The binder covered a surface of the Bacillota ribosomal silencing factor RsfS that spanned several strands, their neighbouring loops and a helical stretch rich in aromatic and aliphatic residues. The starting design was a helical minibinder of 68 residues.

Target sequence: MLTPREIADTAVKTLDAKQAKDIKLLHTTDLTVLADYFIICTATSSTHVKTLTDEVDKALSELGEPPLRREGYRGGGWILLDFGCVIVHIFQQDMREFYNLEHLWSDAEEISLSALPGPTA

Starting binder sequence: MRERARRALDRALARLEASAEATIGDEEKFYEVFDFFRRVLDRYFPGSREAEEEFARIYEEGLRRLRQ

Here is the predicted structure of the unmutated complex.
């Protein structure tokens, strides 16, 4: 069983490896009791949203941490992967800008991704 | 924690209200916005009476404007 941080790190590494843009990792433990980490990223197309979703799901499922649920729109503008302690949002750019969901967590600590090993663009 | 969580909820509700305002005249987008925020509020603020009350208020006001 992975820790919340290990789940978050795996998700970020997978997203980066599959060319997600503008990945942001927030530590939200102090802002809600229902999640420790919030991840948001940008996909370049509806097909890319589906690829990122499937690859994160696959990577974590293979480690024994399948998502509790997947939510979102079948048209591919937004998907949420819920791992319980970690929540991953995958948006196309226009929907990310429209909803500006990361603003909800303006008080959260953003975790630097430069320290994560692996995918360097 | 309670103050930071309150601010996050306040931001979410402000975002909902701004998004709803941006959909005046577009009924399909109006319902999509409220569906999106229903899911967000349920996931991040479950059981919050304020979230439920404000969601309903904003929705009812938006419906009146949409149907006028």
């Amino acid at each position: 069983m992975l820790t919340p941080r290990e789940i978050a790190d795996t998700a970020v590494k997978t997203l980066d490896a599959k060319q997600a843009k503008d990945i942001k990792l927030l530590h939200t433990t102090d802002l809600t009791v229902l999640a420790d980490y919030f991840i948001i990223c940008t996909a370049t197309s509806s097909t890319h949203v589906k690829t990122l979703t499937d690859e994160v799901d696959k990577a974590l499922s293979e480690l024994g941490e399948p998502p509790l649920r997947r939510e979102g729109y079948r048209g591919g503008g937004w998907i949420l992967l819920d791992f319980g302690c970690v929540i991953v949002h995958i948006f196309q750019q226009d929907m990310r800008e429209f909803y500006n969901l990361e603003h909800l967590w303006s008080d959260a600590e953003e975790i630097s991704l430069s320290a994560l090993p692996g995918p360097t663009a | 924690m309670r103050e930071r969580a309150r601010r996050a909820l306040d931001r979410a509700l402000a975002r909902l209200e701004a998004s709803a305002e941006a959909t005046i005249g577009d009924e399909e987008k109006f319902y999509e916005v409220f569906d999106f925020f229903r899911r967000v509020l349920d996931r991040y603020f479950p059981g919050s009476r304020e979230a439920e009350e404000e969601f309903a208020r904003i929705y009812e006001e938006g419906l009146r404007r949409l149907r006028q």

All structures and effects on binding were computed, and are plausible estimates rather than measurements. Each mutant was built on and compared with the baseline, the best design up to that point.

## Mutant 1: F36M

Under F36M, the predicted interface became weaker. In the binder's second helix, methionine reached the same target residues as phenylalanine: W78, F91, Y99 and L101. Its flexible, unbranched chain may have fitted this largely aromatic pocket less snugly.

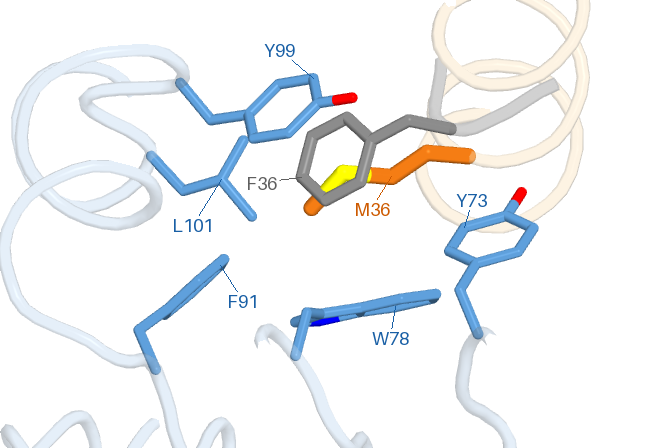
F36M, with the old side chain in gray, the new one in orange and target residues Y73, W78, F91, Y99 and L101 in blue. Only one of the repeated predictions is pictured each time, with dashes for its possible hydrogen bonds; the text follows the consensus of the predictions, so the two can differ.

## Mutant 2: E32D/R39E

In the E32D/R39E variant, modelled recognition of the target was intact. Binder residue 32 still touched target Y73 but lost its backbone hydrogen bond to it. Residue 39 traded a salt bridge with target E71 for one with R69, perhaps offsetting the new repulsion from E71.

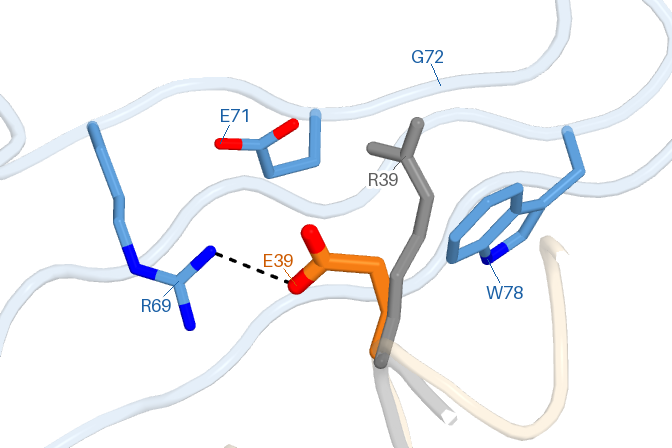
R39E beside target R69, E71, G72 and W78.

## Mutant 3: A12L/A22P

Introduced into the baseline, A12L/A22P produced no net change in predicted binding. In the first helix, leucine lay against target L104 as alanine had, while proline gave up the contact with target F98. The replacements may have been individually harmless or have cancelled out.

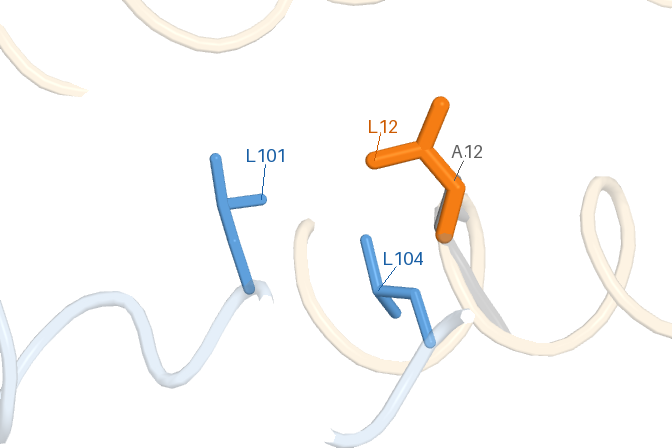
A12L near target L101 and L104.

## Mutant 4: R43A

R43A was not expected to alter affinity. The arginine had formed a salt bridge with target D82 and hydrogen bonds to the backbone of L34 and G84, whereas alanine only grazed L80 and I87. Relief of repulsion from target R69 may have compensated.

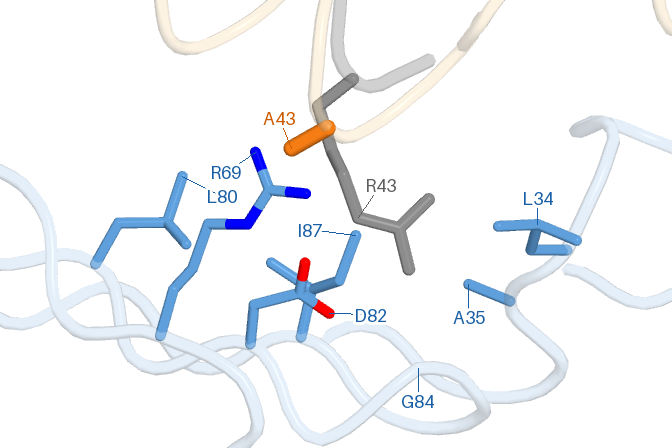
R43A among target L34, R69, L80, D82, G84 and I87.

## Mutant 5: R11T/R39F

R11T/R39F appeared to impair predicted binding. Binder residue 11 lost its salt bridge with target D107, and residue 39 its bridge with E71 and its packing on W78. Unlike the earlier glutamate, phenylalanine could form no substitute ion pair, although neither replacement could be blamed alone.

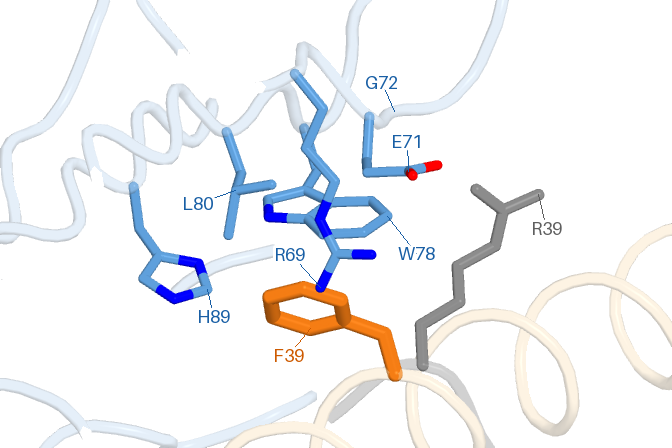
R39F with target R69, E71, W78 and L80.

## Mutant 6: R4G/A8V

The pair R4G/A8V outperformed the baseline in the predictions and was carried forward. In the first helix, glycine surrendered a salt bridge with target D30, while valine kept alanine's contact with target W105 and also reached L31. Fuller hydrophobic packing was a plausible cause, but the replacements were not tested separately.

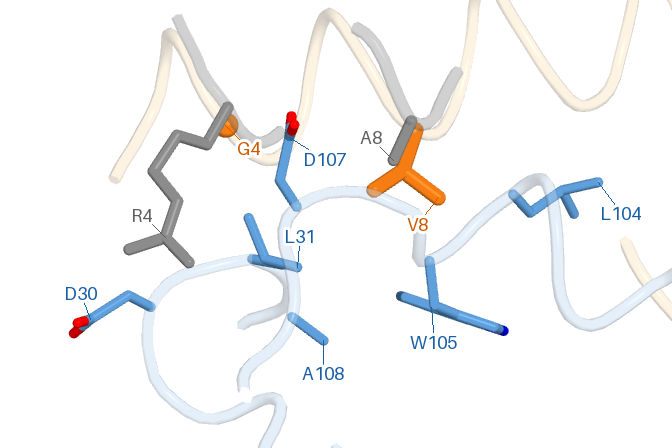
R4G and A8V near target D30, L31, L104 and W105.

## Mutant 7: F37V

With F37V, the modelled interface became far weaker. Binder F37 had rested against target Y99, and the mutant could not be placed on the target with confidence. The large ring may have supported both that contact and the binder's own fold.

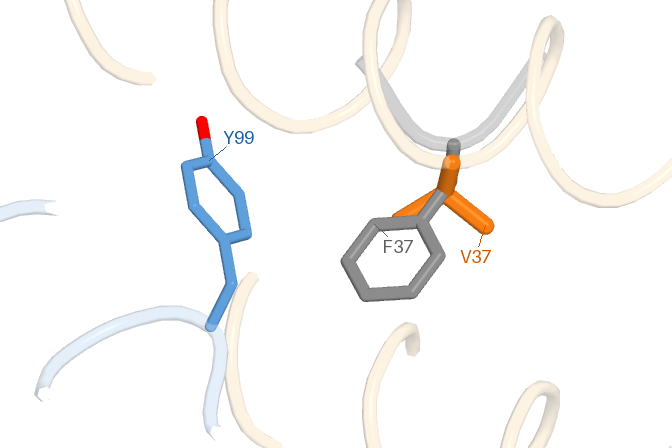
F37V beside target Y99.

## Mutant 8: D42R

Predicted recognition was essentially unchanged in the D42R variant, which was not retained. Neither aspartate nor arginine at this second-helix position made a lasting contact with the target, consistent with the tolerated charge reversal.

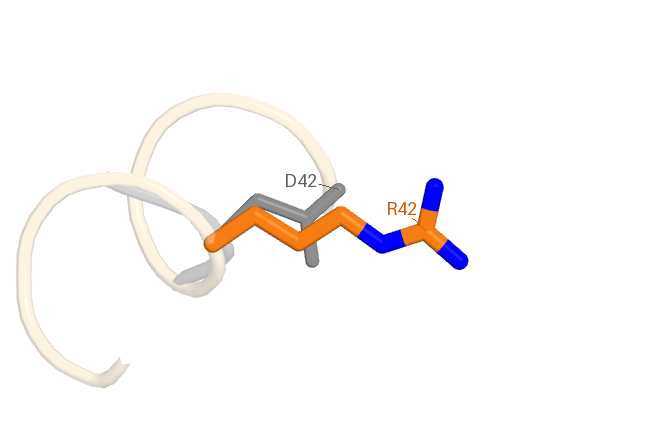
D42R, with no target residue near enough to be drawn.

## Mutant 9: F45T

Placed in the baseline, F45T produced a loss in computed binding. This binder loop residue had only brushed target L34, and threonine made no persistent contact. So marginal a contact hardly explained the loss; the ring might instead have stabilised the binder itself.

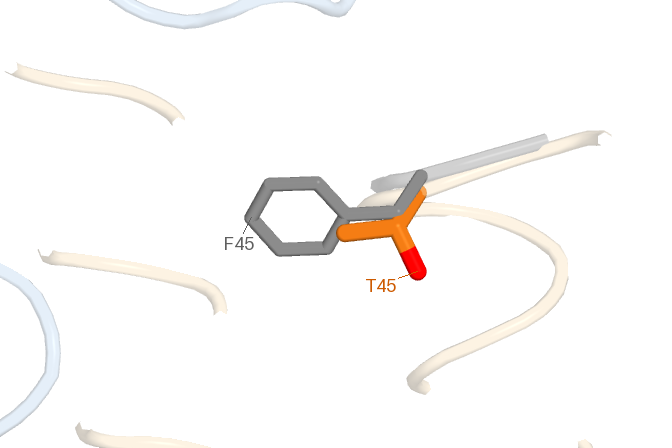
F45T, with no target residue within drawing distance.

## Mutant 10: S19L

S19L was expected to raise affinity and entered the baseline. Serine in the first helix had touched target F98, whereas leucine lay against both F98 and Y99. A larger nonpolar side chain probably covered these rings better, even though binder A22 lost contact with F98, and binder V33 with Y99.

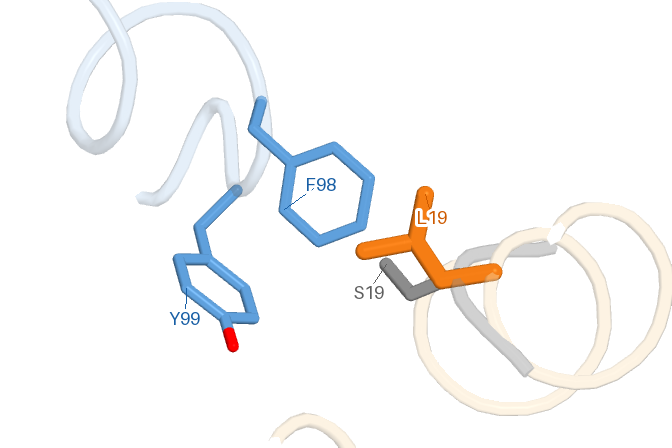
S19L beside target F98 and Y99.

## Mutant 11: A5S/V33P

A5S/V33P appeared to impair modelled binding severely. Serine added a hydrogen bond to the backbone of target L31. Proline still touched target F98, but binder K29 no longer did. Proline lacks the amide hydrogen that a helix needs, so distortion of the second helix was the likelier, though unisolated, cause.

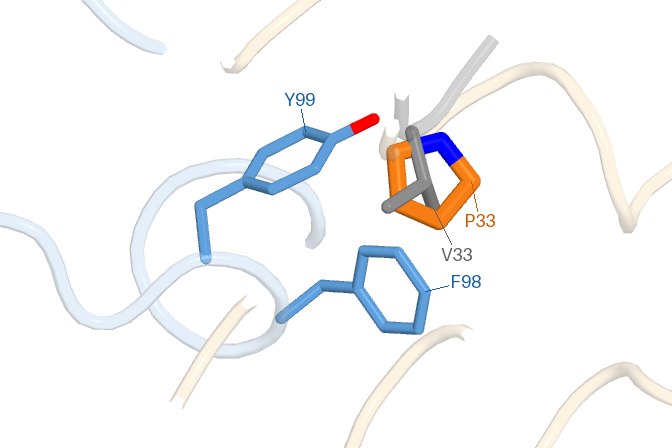
V33P near target F98 and Y99.

## Mutant 12: D42R

Tried again on the baseline containing S19L, D42R outperformed it in the predictions and was kept. Residue 42 still had no stable target contact, although binder V40 now met target W78. An indirect effect was possible, but the contacts did not establish why the two attempts differed.

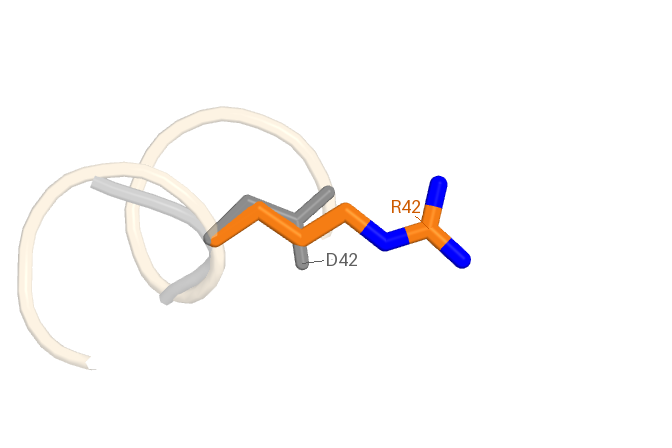
D42R, with no target residue close enough to appear.

## Mutant 13: Y44D

Under Y44D, the computed interface became much weaker. The tyrosine had nestled against target F38, I87 and W105 and hydrogen-bonded to H89, whereas aspartate retained only W105. A short, charged side chain presumably left this hydrophobic site underfilled and was costly to bury.

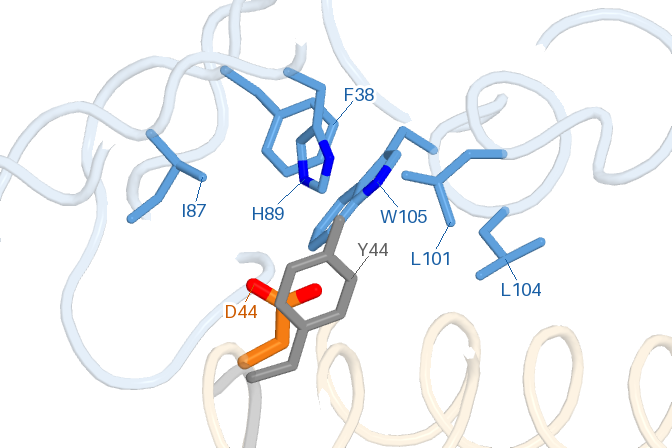
Y44D among target F38, I87, H89 and W105.

## Mutant 14: V40P

In the V40P variant, predicted recognition was far poorer. Residue 40 lost its contact with target W78, and the backbone hydrogen bonds linking binder E32 and F36 to target Y73 disappeared. Losses a turn or two away suggested that proline had disturbed the second helix.

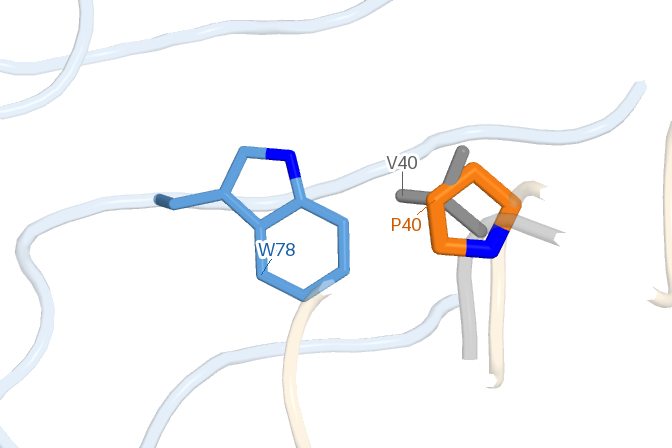
V40P beside target W78.

## Mutant 15: V8Y

Introduced into the baseline, V8Y reduced predicted binding. Tyrosine touched target L31 and L104 in addition to W105, but hydrogen bonds from binder A5, F36 and R39 to target L31, Y73 and G72, respectively, were lost. The bulky ring may have shifted the binder where valine had fitted.

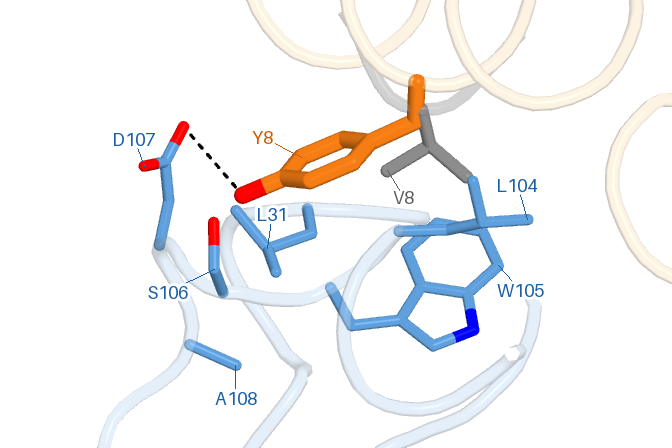
V8Y near target L31, L104 and W105.

## Mutant 16: K29F

K29F was expected to lower affinity. Both side chains leaned on target F98, so the ring found no new partner, while binder A5 and R39 lost hydrogen bonds to the target and V40 parted from target W78. Flexible lysine may have been easier to accommodate.

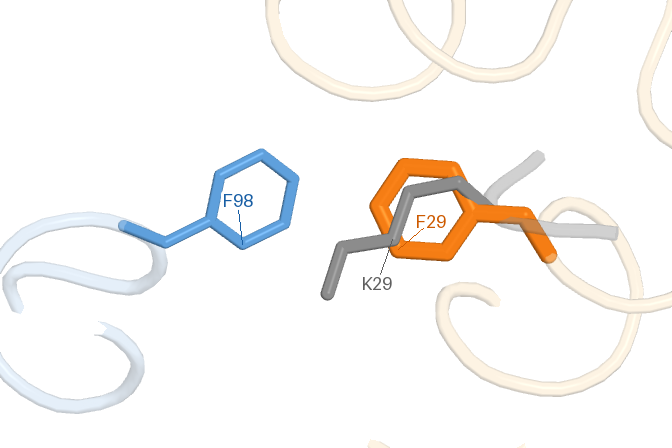
K29F beside target F98.

## Mutant 17: F36L

F36L appeared to leave modelled binding unchanged. Leucine kept the packing on target W78 and Y99 but not on Y73, F91 or L101, while binder V33 and F37 picked up target Y99 and L101, respectively. Branched leucine, helped by its neighbours, perhaps suited the pocket better than methionine had, although the baselines differed.

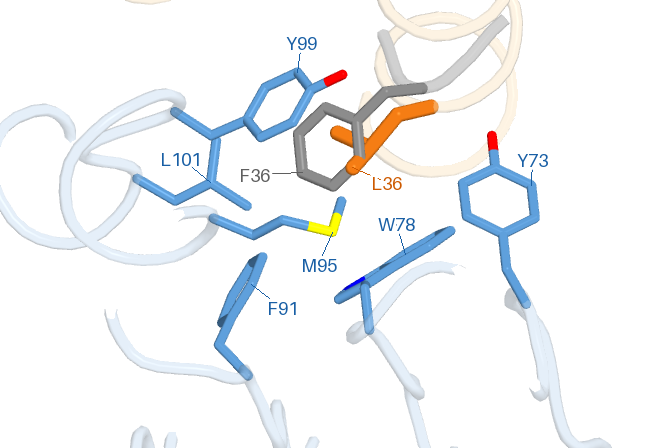
F36L among target Y73, W78, F91, Y99 and L101.

## Mutant 18: A5Q

The replacement A5Q roughly matched the baseline in the predictions. Glutamine preserved the main-chain hydrogen bond with target L31 and added packing and a hydrogen bond with T32. These gains may merely have repaid the cost of ordering and desolvating a polar side chain.

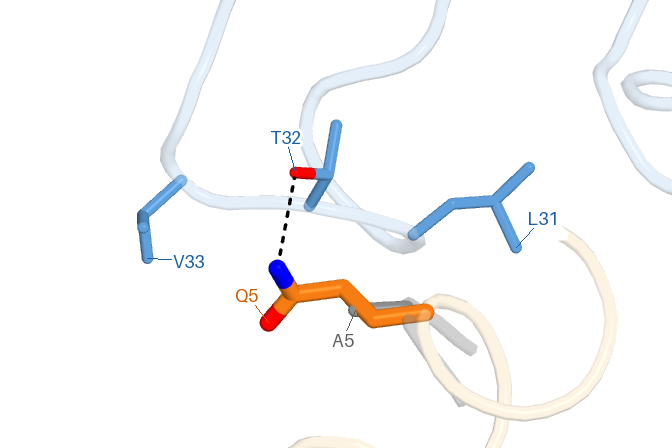
A5Q near target L31, T32 and V33.

## The resulting design and its interface

The best design carried R4G/A8V/S19L/D42R. It was predicted to bind far better than the starting design, and its interface was modelled with confidence.

Final binder sequence: MREGARRVLDRALARLEALAEATIGDEEKFYEVFDFFRRVLRRYFPGSREAEEEFARIYEEGLRRLRQ

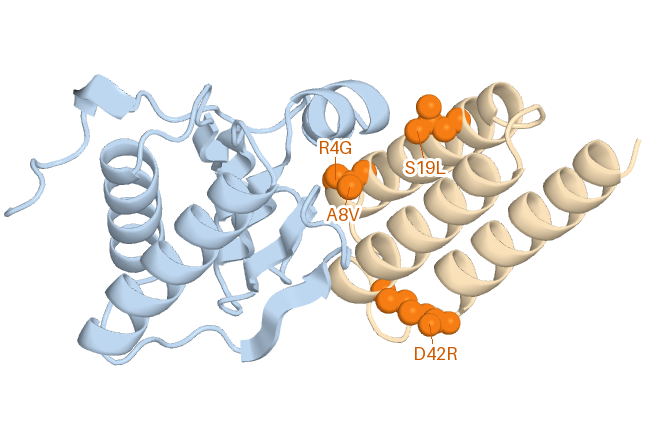
The whole final complex, with the target in pale blue, the binder in pale orange and side chains that differ from the start as orange spheres.

The predictions favoured a hydrophobic interface presented by two intact helices. On the binder's second helix, they favoured aromatic F37 against target Y99 and aromatic Y44 against target F38, I87, H89 and W105, with phenylalanine or leucine at position 36. On the first, they favoured leucine at 19 over target F98 and Y99, and compact valine at 8, introduced with glycine at 4, against target W105.

Polar contacts mattered less uniformly. The salt bridges of binder R4 and R43 were dispensable, whereas removing the charges at both 11 and 39 was unfavourable, and arginine at 42 helped only in the later background. The predictions argued against proline within the second helix, aspartate at 44, small side chains at 37 and 45, methionine at 36, and aromatic bulk at 8 or 29.